Editing a nanobody against an ANTAR domain-containing protein

The starting design is a 114-residue nanobody modelled against helices and loops of an ANTAR domain-containing protein from Actinomycetota. All structures and binding effects here are computational predictions, with no experimental measurement behind them.

Target: MANPGRLQRQALTAVERSIEALGRGDPVSARMAIATALDRDQTGIYVGMADAVDLAAGMLEREEPVSDEAWSHLADAVGPGPLQALVEAVRH

Starting nanobody: QVQLQESGGGLVQAGGSLRLSCAASGSISRYARVGWYRQAPGKQREFVAISGKLHIKYAGSVKGRFTISRDNAKNTVYLQMNSLEPEDTAVYYCNVYQSGKDYWGQGTQVTVSA

Computed backbone of the complex, before any changes:
């Protein structure tokens, strides 16, 4: 049985992977990674991020670029810090 | 600054139901997540039910018994609590999150007697 701290660290890693997948235009990997993050999340904090990732992945599945609004929504959902820096790095 | 007002707490017998409400001073459709946390005496605050626009997550101990919902027109978040157990006794807090900031209500006491 995995300890809750390890599960929460795995959730963070999965969030990072989902953002990176969006940055490279890979909606399948993004959706898989965010589903893993939600599964491992012991605090509920990634629920809003998952909404934003799914919205952006949906745009990519329709062969559209992730819009500035969708990137901004994701940046807002993650809040200030390393995840927001990652979002800004991958959105270019 | 967001103001949150919880209501609906009280004393109830085990097996009973309560519905908590949280009225927000601003639009709840703008928040990345809204939800309910609780804190029992001597324990850390724990999440109960968290809702985004698309996803909802429940703590394992309340899944199947509690339901979070929202009414965006009234800027209100609800927690329907069924099949209450004494272990659900706690102060319940409404929470909203936006842009790295958590906003909390003052809490409402729920007490479940055996």
């Amino acid at each position: 049985m995995a300890n809750p701290g390890r599960l929460q660290r795995q959730a963070l890693t999965a969030v990072e992977r989902s953002i990176e997948a969006l940055g490279r235009g890979d909606p399948v990997s993004a959706r898989m990674a965010i589903a893993t993050a939600l599964d491992r999340d012991q605090t509920g904090i990634y629920v809003g991020m998952a909404d934003a990732v799914d919205l952006a992945a949906g745009m990519l599945e329709r062969e559209e670029p992730v819009s500035d609004e969708a990137w901004s929504h994701l940046a807002d959902a993650v809040g200030p810090g390393p995840l927001q820096a990652l979002v800004e790095a991958v959105r270019h | 600054q967001v103001q949150l007002q919880e209501s609906g707490g009280g004393l109830v017998q085990a097996g009973g139901s309560l519905r908590l409400s949280c009225a927000a001073s601003g639009s709840i459709s703008r928040y990345a997540r809204v939800g309910w946390y609780r804190q029992a005496p001597g324990k850390q605050r724990e999440f109960v039910a968290i809702s985004g626009k698309l996803h909802i997550k429940y703590a394992g101990s309340v899944k199947g018994r509690f339901t979070i919902s929202r009414d965006n027109a009234k800027n209100t978040v609800y927690l329907q609590m069924n099949s209450l157990e004494p272990e659900d006794t706690a102060v319940y807090y409404c929470n909203v999150y936006q842009s790295g900031k958590d906003y909390w209500g003052q809490g409402t006491q729920v007490t479940v007697s055996a």

Residues are numbered sequentially along each chain, without an antibody numbering scheme. The nanobody's CDR2 lies against the target from Leu38 to Asp54, with framework Phe47 resting on the target's Gln42 and Thr43. In CDR1, Arg33 hydrogen-bonds to the backbone of target Ile45, while Ala32 joins CDR3 at a second patch around target Asp76 and Ala77. Each round edits the parent sequence, meaning the best design so far. Edits always refer to the nanobody.

Problem 1. Gln98 in CDR3 has no steady contact with the target. What does Q98R do?

Solution. The edit is predicted to be beneficial and enters the parent sequence. Arg98 makes no steady contact either, so contacts do not explain the gain, though positive charge may suit this acidic surface.

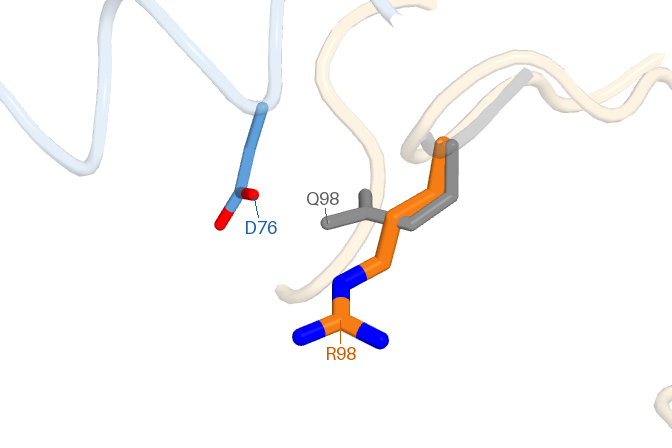
Q98R near target Asp76, with the old side chain gray, the new one orange and target residues blue. The close-ups each come from a single predicted structure, whose polar contacts are dashed; some don't hold up in repeat predictions, and the text doesn't count them.

Problem 2. In CDR2, Gly52 grazes target Val47 and Asp51, while Leu54 rests on Asp51 and bonds to it through its backbone. How do G52S and L54K fare together?

Solution. The pair is predicted to bind far worse and is dropped. Ser52 hydrogen-bonds to Asp51 and the Val47 backbone, and Lys54 keeps leucine's contacts. However, the nanobody's His55 trades its backbone bond to Asp51 for a side-chain one, and Ala32 leaves target Ala77. Serine may crowd the loop, though this round cannot separate the edits.

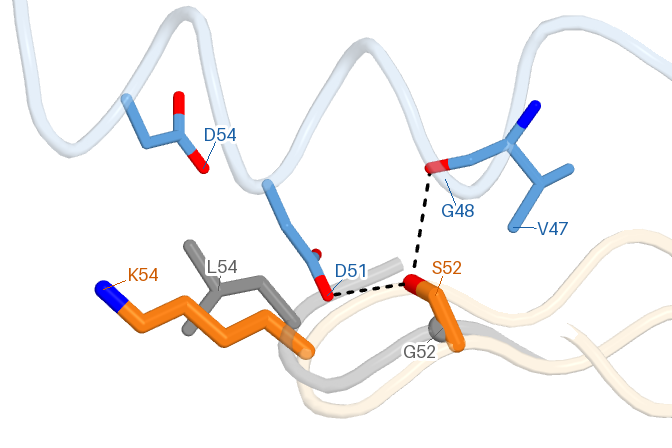
G52S and L54K with target Val47, Gly48, Asp51 and Asp54.

Problem 3. His55 in CDR2 lies against target Leu38, Ala50 and Asp51, and hydrogen-bonds to Asp51 and Asp54. What follows from H55R?

Solution. The predicted effect is negative, so histidine stays. Arg55 forms a salt bridge with Asp54 but no longer packs against Asp51. The compact ring probably fits better than a long, flexible chain.

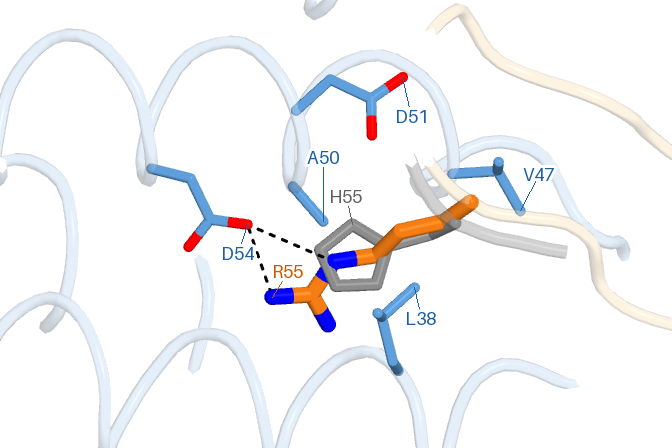
H55R with target Leu38, Val47, Ala50, Asp51 and Asp54.

Problem 4. Gly100 in CDR3 brushes target Asp76, Gly79 and Pro80. What happens with G100F?

Solution. It is predicted to be strongly deleterious and is discarded. Phe100 lies against those same residues, but the nanobody's Arg33 loses its bond to target Ile45. The bulk may shift how the nanobody sits.

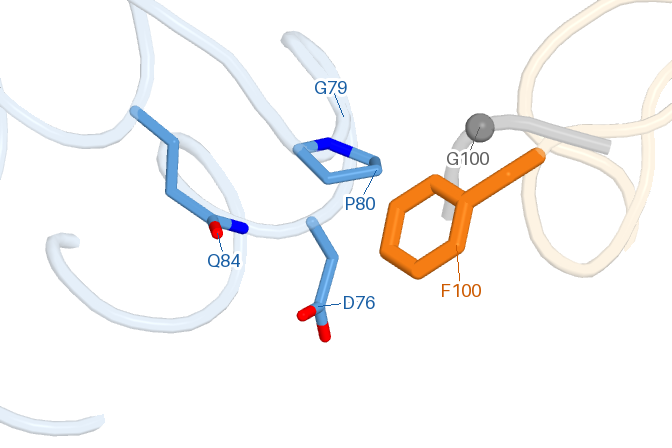
G100F with target Asp76, Gly79, Pro80 and Gln84.

Problem 5. Lys53 in CDR2 bonds to target Asp51 through its backbone, and His55 spans target Leu38, Ala50, Asp51 and Asp54. What about K53L with H55R?

Solution. This design is predicted to bind far worse and is set aside. Leu53 keeps the backbone bond, and Arg55 again pairs with Asp54. The predicted loss exceeds that of H55R alone, suggesting that removing positive charge near Asp51 adds a cost.

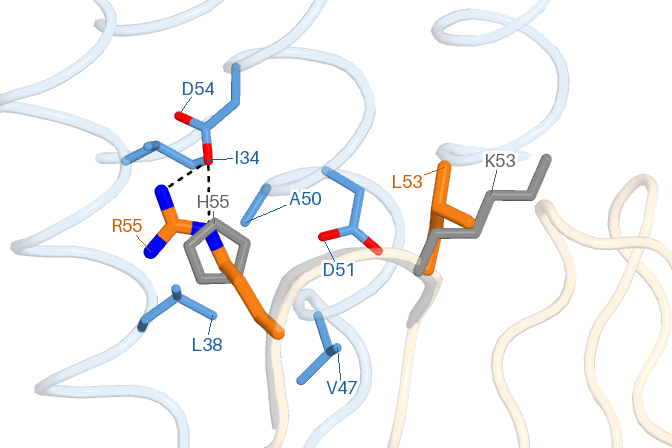
K53L and H55R with target Leu38, Val47, Ala50, Asp51 and Asp54.

Problem 6. Leu54 contacts target Asp51, and in this parent CDR3's Tyr97 only skims target Asp76 through Gly79. How do L54D and Y97G turn out?

Solution. The predicted effect is strongly negative, and neither is kept. No reliable bound arrangement emerges. Repulsion from the target's aspartates and loss of the tyrosine ring are both plausible causes.

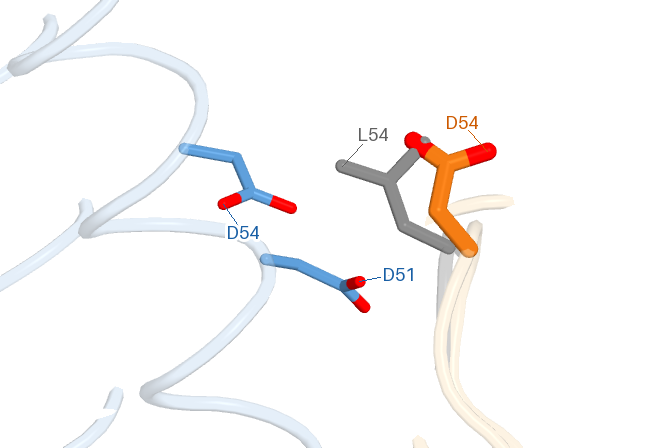
L54D with target Asp51 and Asp54.

Problem 7. Tyr97 lies lightly along target Asp76 through Gly79. What does Y97R do alone?

Solution. Binding is predicted to be far worse, so tyrosine remains. The model cannot place the nanobody confidently, leaving no contacts to interpret. Tyrosine may help shape CDR3 despite its light touch.

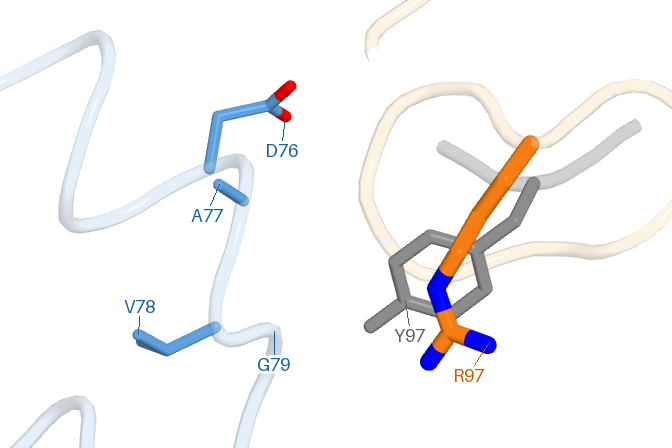
Y97R with target Asp76, Ala77, Val78 and Gly79.

Problem 8. Ile50 in CDR2 sits against target Gly44 and Val47, and the backbone of Lys53 bonds to target Asp51. What comes of I50R with K53Q?

Solution. The combination is predicted to be strongly deleterious and is rejected. Arg50 hydrogen-bonds to target Thr43 and Gln53 keeps its backbone bond, but the nanobody's Phe47 loses target Gln42. A long charged residue may fit poorly at 50, and the lost charge at 53 may also matter.

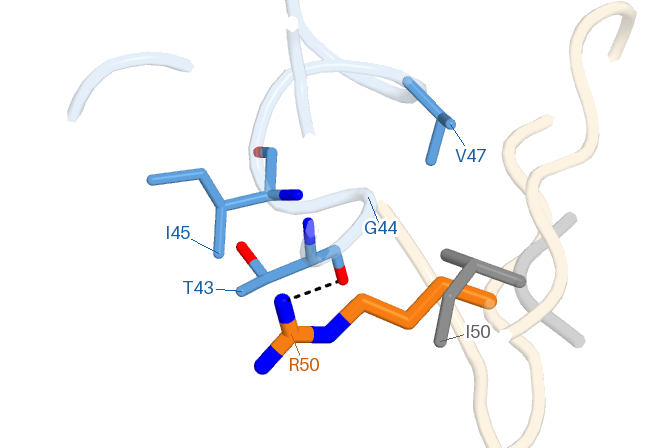
I50R with target Thr43, Gly44, Ile45 and Val47.

Problem 9. Lys57 in CDR2 hydrogen-bonds to the backbones of target Leu38 and Asp41, while CDR3's Ser99 has a backbone bond with target Asp76. How do K57I and S99F fare?

Solution. They are predicted to bind far worse, leaving the parent unchanged. Ile57 touches Asp41 and Val47, and Phe99 touches Asp76, but the hydrogen bonds at both positions vanish. Nonpolar contact seems a poor substitute, though neither edit is isolated.

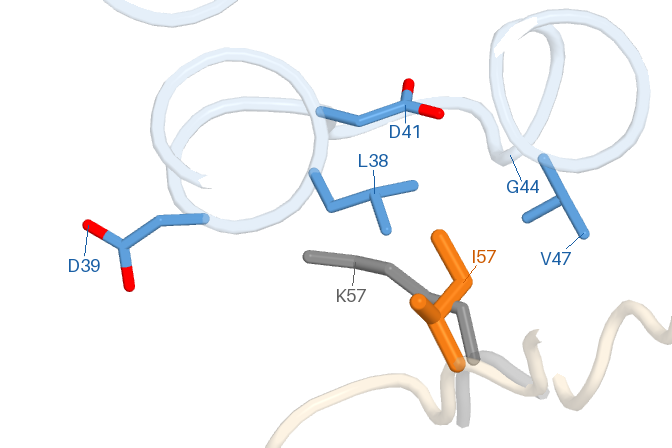
K57I with target Leu38, Asp39, Asp41, Gly44 and Val47.

Problem 10. Leu54 leans on target Asp51 and bonds to it through its backbone. What does L54K do by itself?

Solution. It is predicted to be neutral and is not adopted. Lys54 keeps the backbone bond but loses the packing, while neighboring His55 exchanges packing on Asp51 for a side-chain hydrogen bond. This points to G52S, alone or in combination, as the source of round 2's loss.

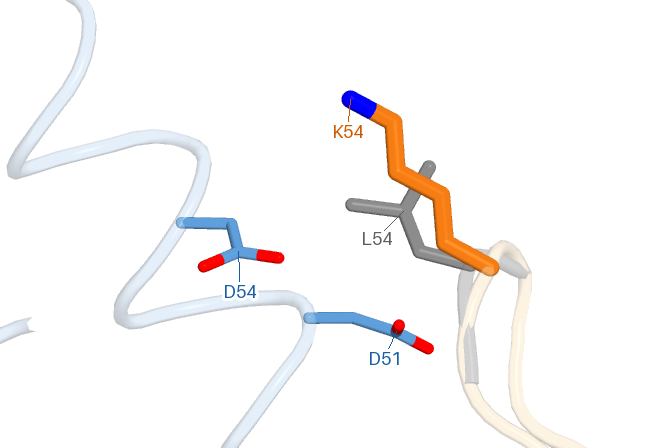
L54K with target Asp51 and Asp54.

Problem 11. Lys53 meets target Asp51 through its backbone. What is the effect of K53R?

Solution. Predicted binding is essentially unchanged, and the parent stays. Arg53 preserves both the bond and the charge, which probably makes the two residues interchangeable here.

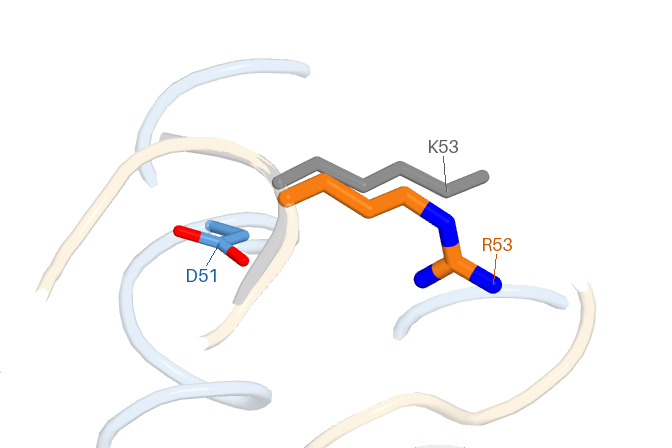
K53R with target Asp51.

Problem 12. Ala32 in CDR1 touches target Ala77, and the backbone of Lys53 bonds to target Asp51. What happens with A32W and K53R?

Solution. The design is predicted to bind better, and both edits join the parent sequence. Trp32 spreads over target His73, Asp76 and Ala77 and hydrogen-bonds to Asp76. The nanobody's Tyr97 also settles against Ala77 and bonds to its backbone. Since K53R alone is predicted to be neutral, tryptophan likely supplies the gain, offering a broad ring and a hydrogen-bond donor.

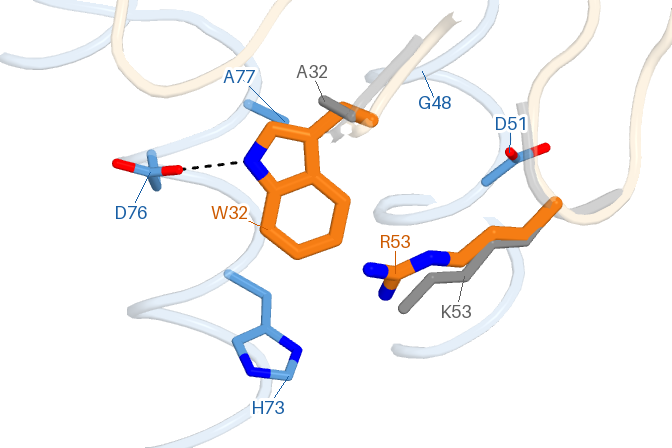
A32W and K53R with target Gly48, Asp51, His73, Asp76 and Ala77.

Problem 13. In the new parent, Leu54 still packs against and bonds to target Asp51. What does L54K do here?

Solution. The predicted effect is strongly negative, so leucine stays. Lys54 again keeps only the backbone bond, and Trp32 stops packing against target Asp76. These changes do not fully explain the contrast with round 10, but the edit's effect evidently depends on the surrounding sequence.

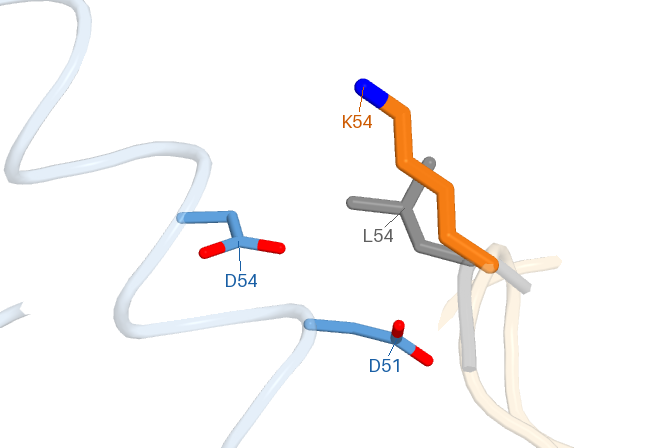
L54K with target Asp51 and Asp54.

Problem 14. Tyr97 rests on target Ala77 and bonds to its backbone, while Ser99 hydrogen-bonds to target Asp76. What follows from Y97F with S99F?

Solution. The pair is predicted to bind far worse and is dropped. The phenylalanines touch the same partners without hydrogen bonds, and Trp32 loses its hold on Asp76 and Ala77. Missing hydroxyls or added bulk at 99 could disrupt this patch.

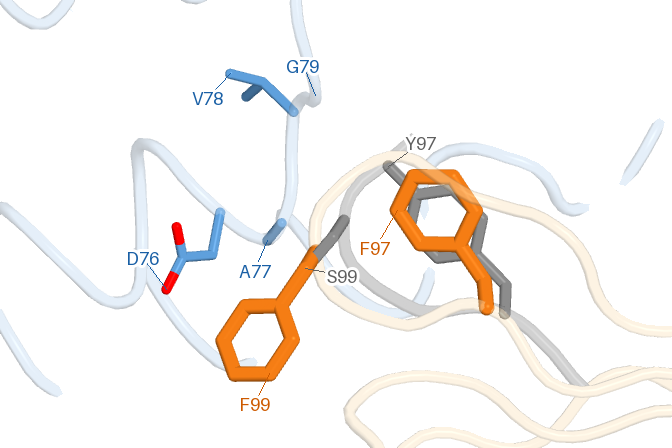
Y97F and S99F with target Asp76, Ala77, Val78 and Gly79.

Problem 15. Ser99 hydrogen-bonds to target Asp76. How does S99Y fare?

Solution. It is predicted to be strongly deleterious and is not kept. The complex has no dependable modelled arrangement. Tyrosine retains a hydroxyl, so size is the likelier difficulty, consistent with both designs carrying S99F.

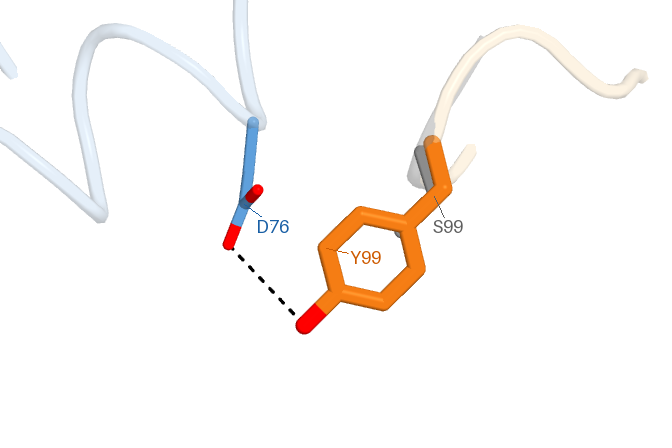
S99Y with target Asp76.

Problem 16. Trp32 covers target His73, Asp76 and Ala77, and Lys57 bonds to the backbones of target Leu38 and Asp41. What do W32A and K57I do?

Solution. Binding is predicted to be far worse, and both are discarded. Ala32 reaches only Ala77. Ile57 nestles among target Leu38, Asp41, Gly44 and Val47 but cannot donate lysine's hydrogen bonds. Both losses probably contribute.

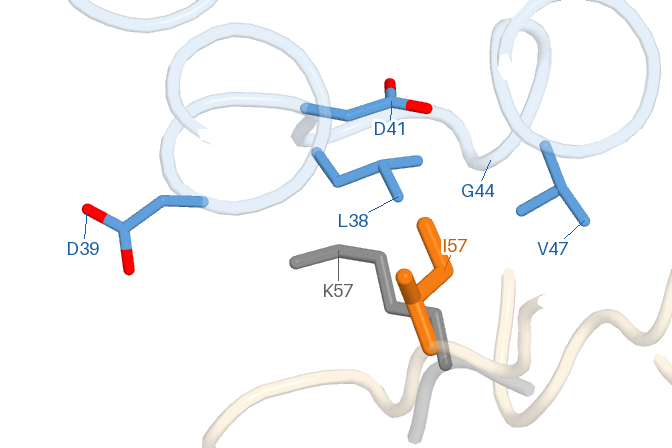
K57I with target Leu38, Asp39, Asp41, Gly44 and Val47.

Problem 17. Ile50 lies against target Gly44 and Val47. What does I50L do?

Solution. The predicted effect is positive, and the edit is carried forward. Leu50 itself touches only Gly44, but the nanobody's Arg33 and His55 now reach Val47 and Lys57 reaches Gly44, although Tyr97 loses its packing on target Ala77. Moving the side chain's branch point may let the neighbors settle closer.

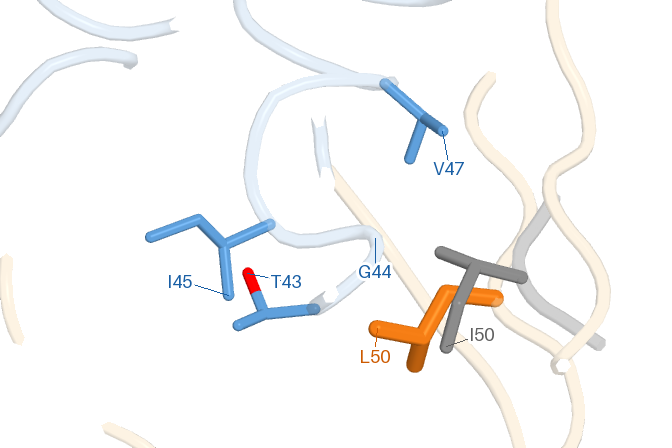
I50L with target Thr43, Gly44, Ile45 and Val47.

The best design overall carries A32W, I50L, K53R and Q98R. It is predicted to bind far better than the start, and its interface is modelled with confidence.

Final nanobody: QVQLQESGGGLVQAGGSLRLSCAASGSISRYWRVGWYRQAPGKQREFVALSGRLHIKYAGSVKGRFTISRDNAKNTVYLQMNSLEPEDTAVYYCNVYRSGKDYWGQGTQVTVSA

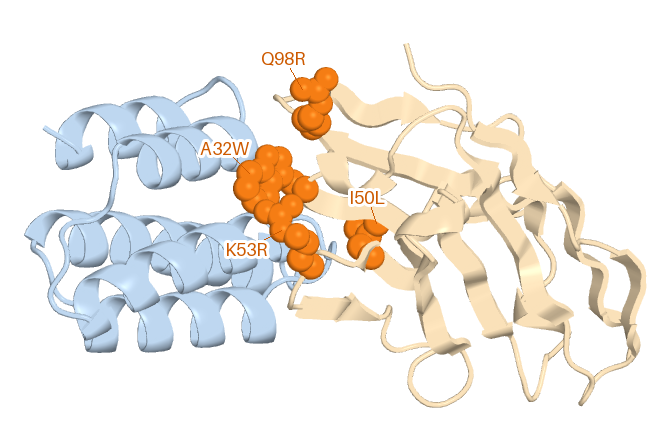
The whole final complex, with the target pale blue, the nanobody pale orange and side chains that differ from the start as orange spheres.

The predictions favor a nanobody that holds two patches of this target. At the patch around target His73, Asp76 and Ala77, they favor tryptophan at 32 for packing and hydrogen bonding, tyrosine at 97, a small serine at 99 and glycine at 100, with arginine nearby at 98.

Along target Leu38 to Asp54, they favor leucine at 50, glycine at 52, a positive residue at 53, leucine at 54 and histidine at 55, with the backbone of 53 to 55 bonding to target Asp51. Lysine at 57 donates hydrogen bonds to the target's backbone. Arg33 and Phe47, never edited, complete this contact.

The predictions disfavor large rings at 99 or 100, arginine at 55 or 97, and lysine at 54 in the design carrying Trp32 and Arg53. With less certainty, since these edits come in pairs, they also disfavor arginine at 50, aspartate at 54 and isoleucine at 57. Positive charge suits this acidic target only in certain places, and a new hydrogen bond or salt bridge does not by itself improve predicted binding.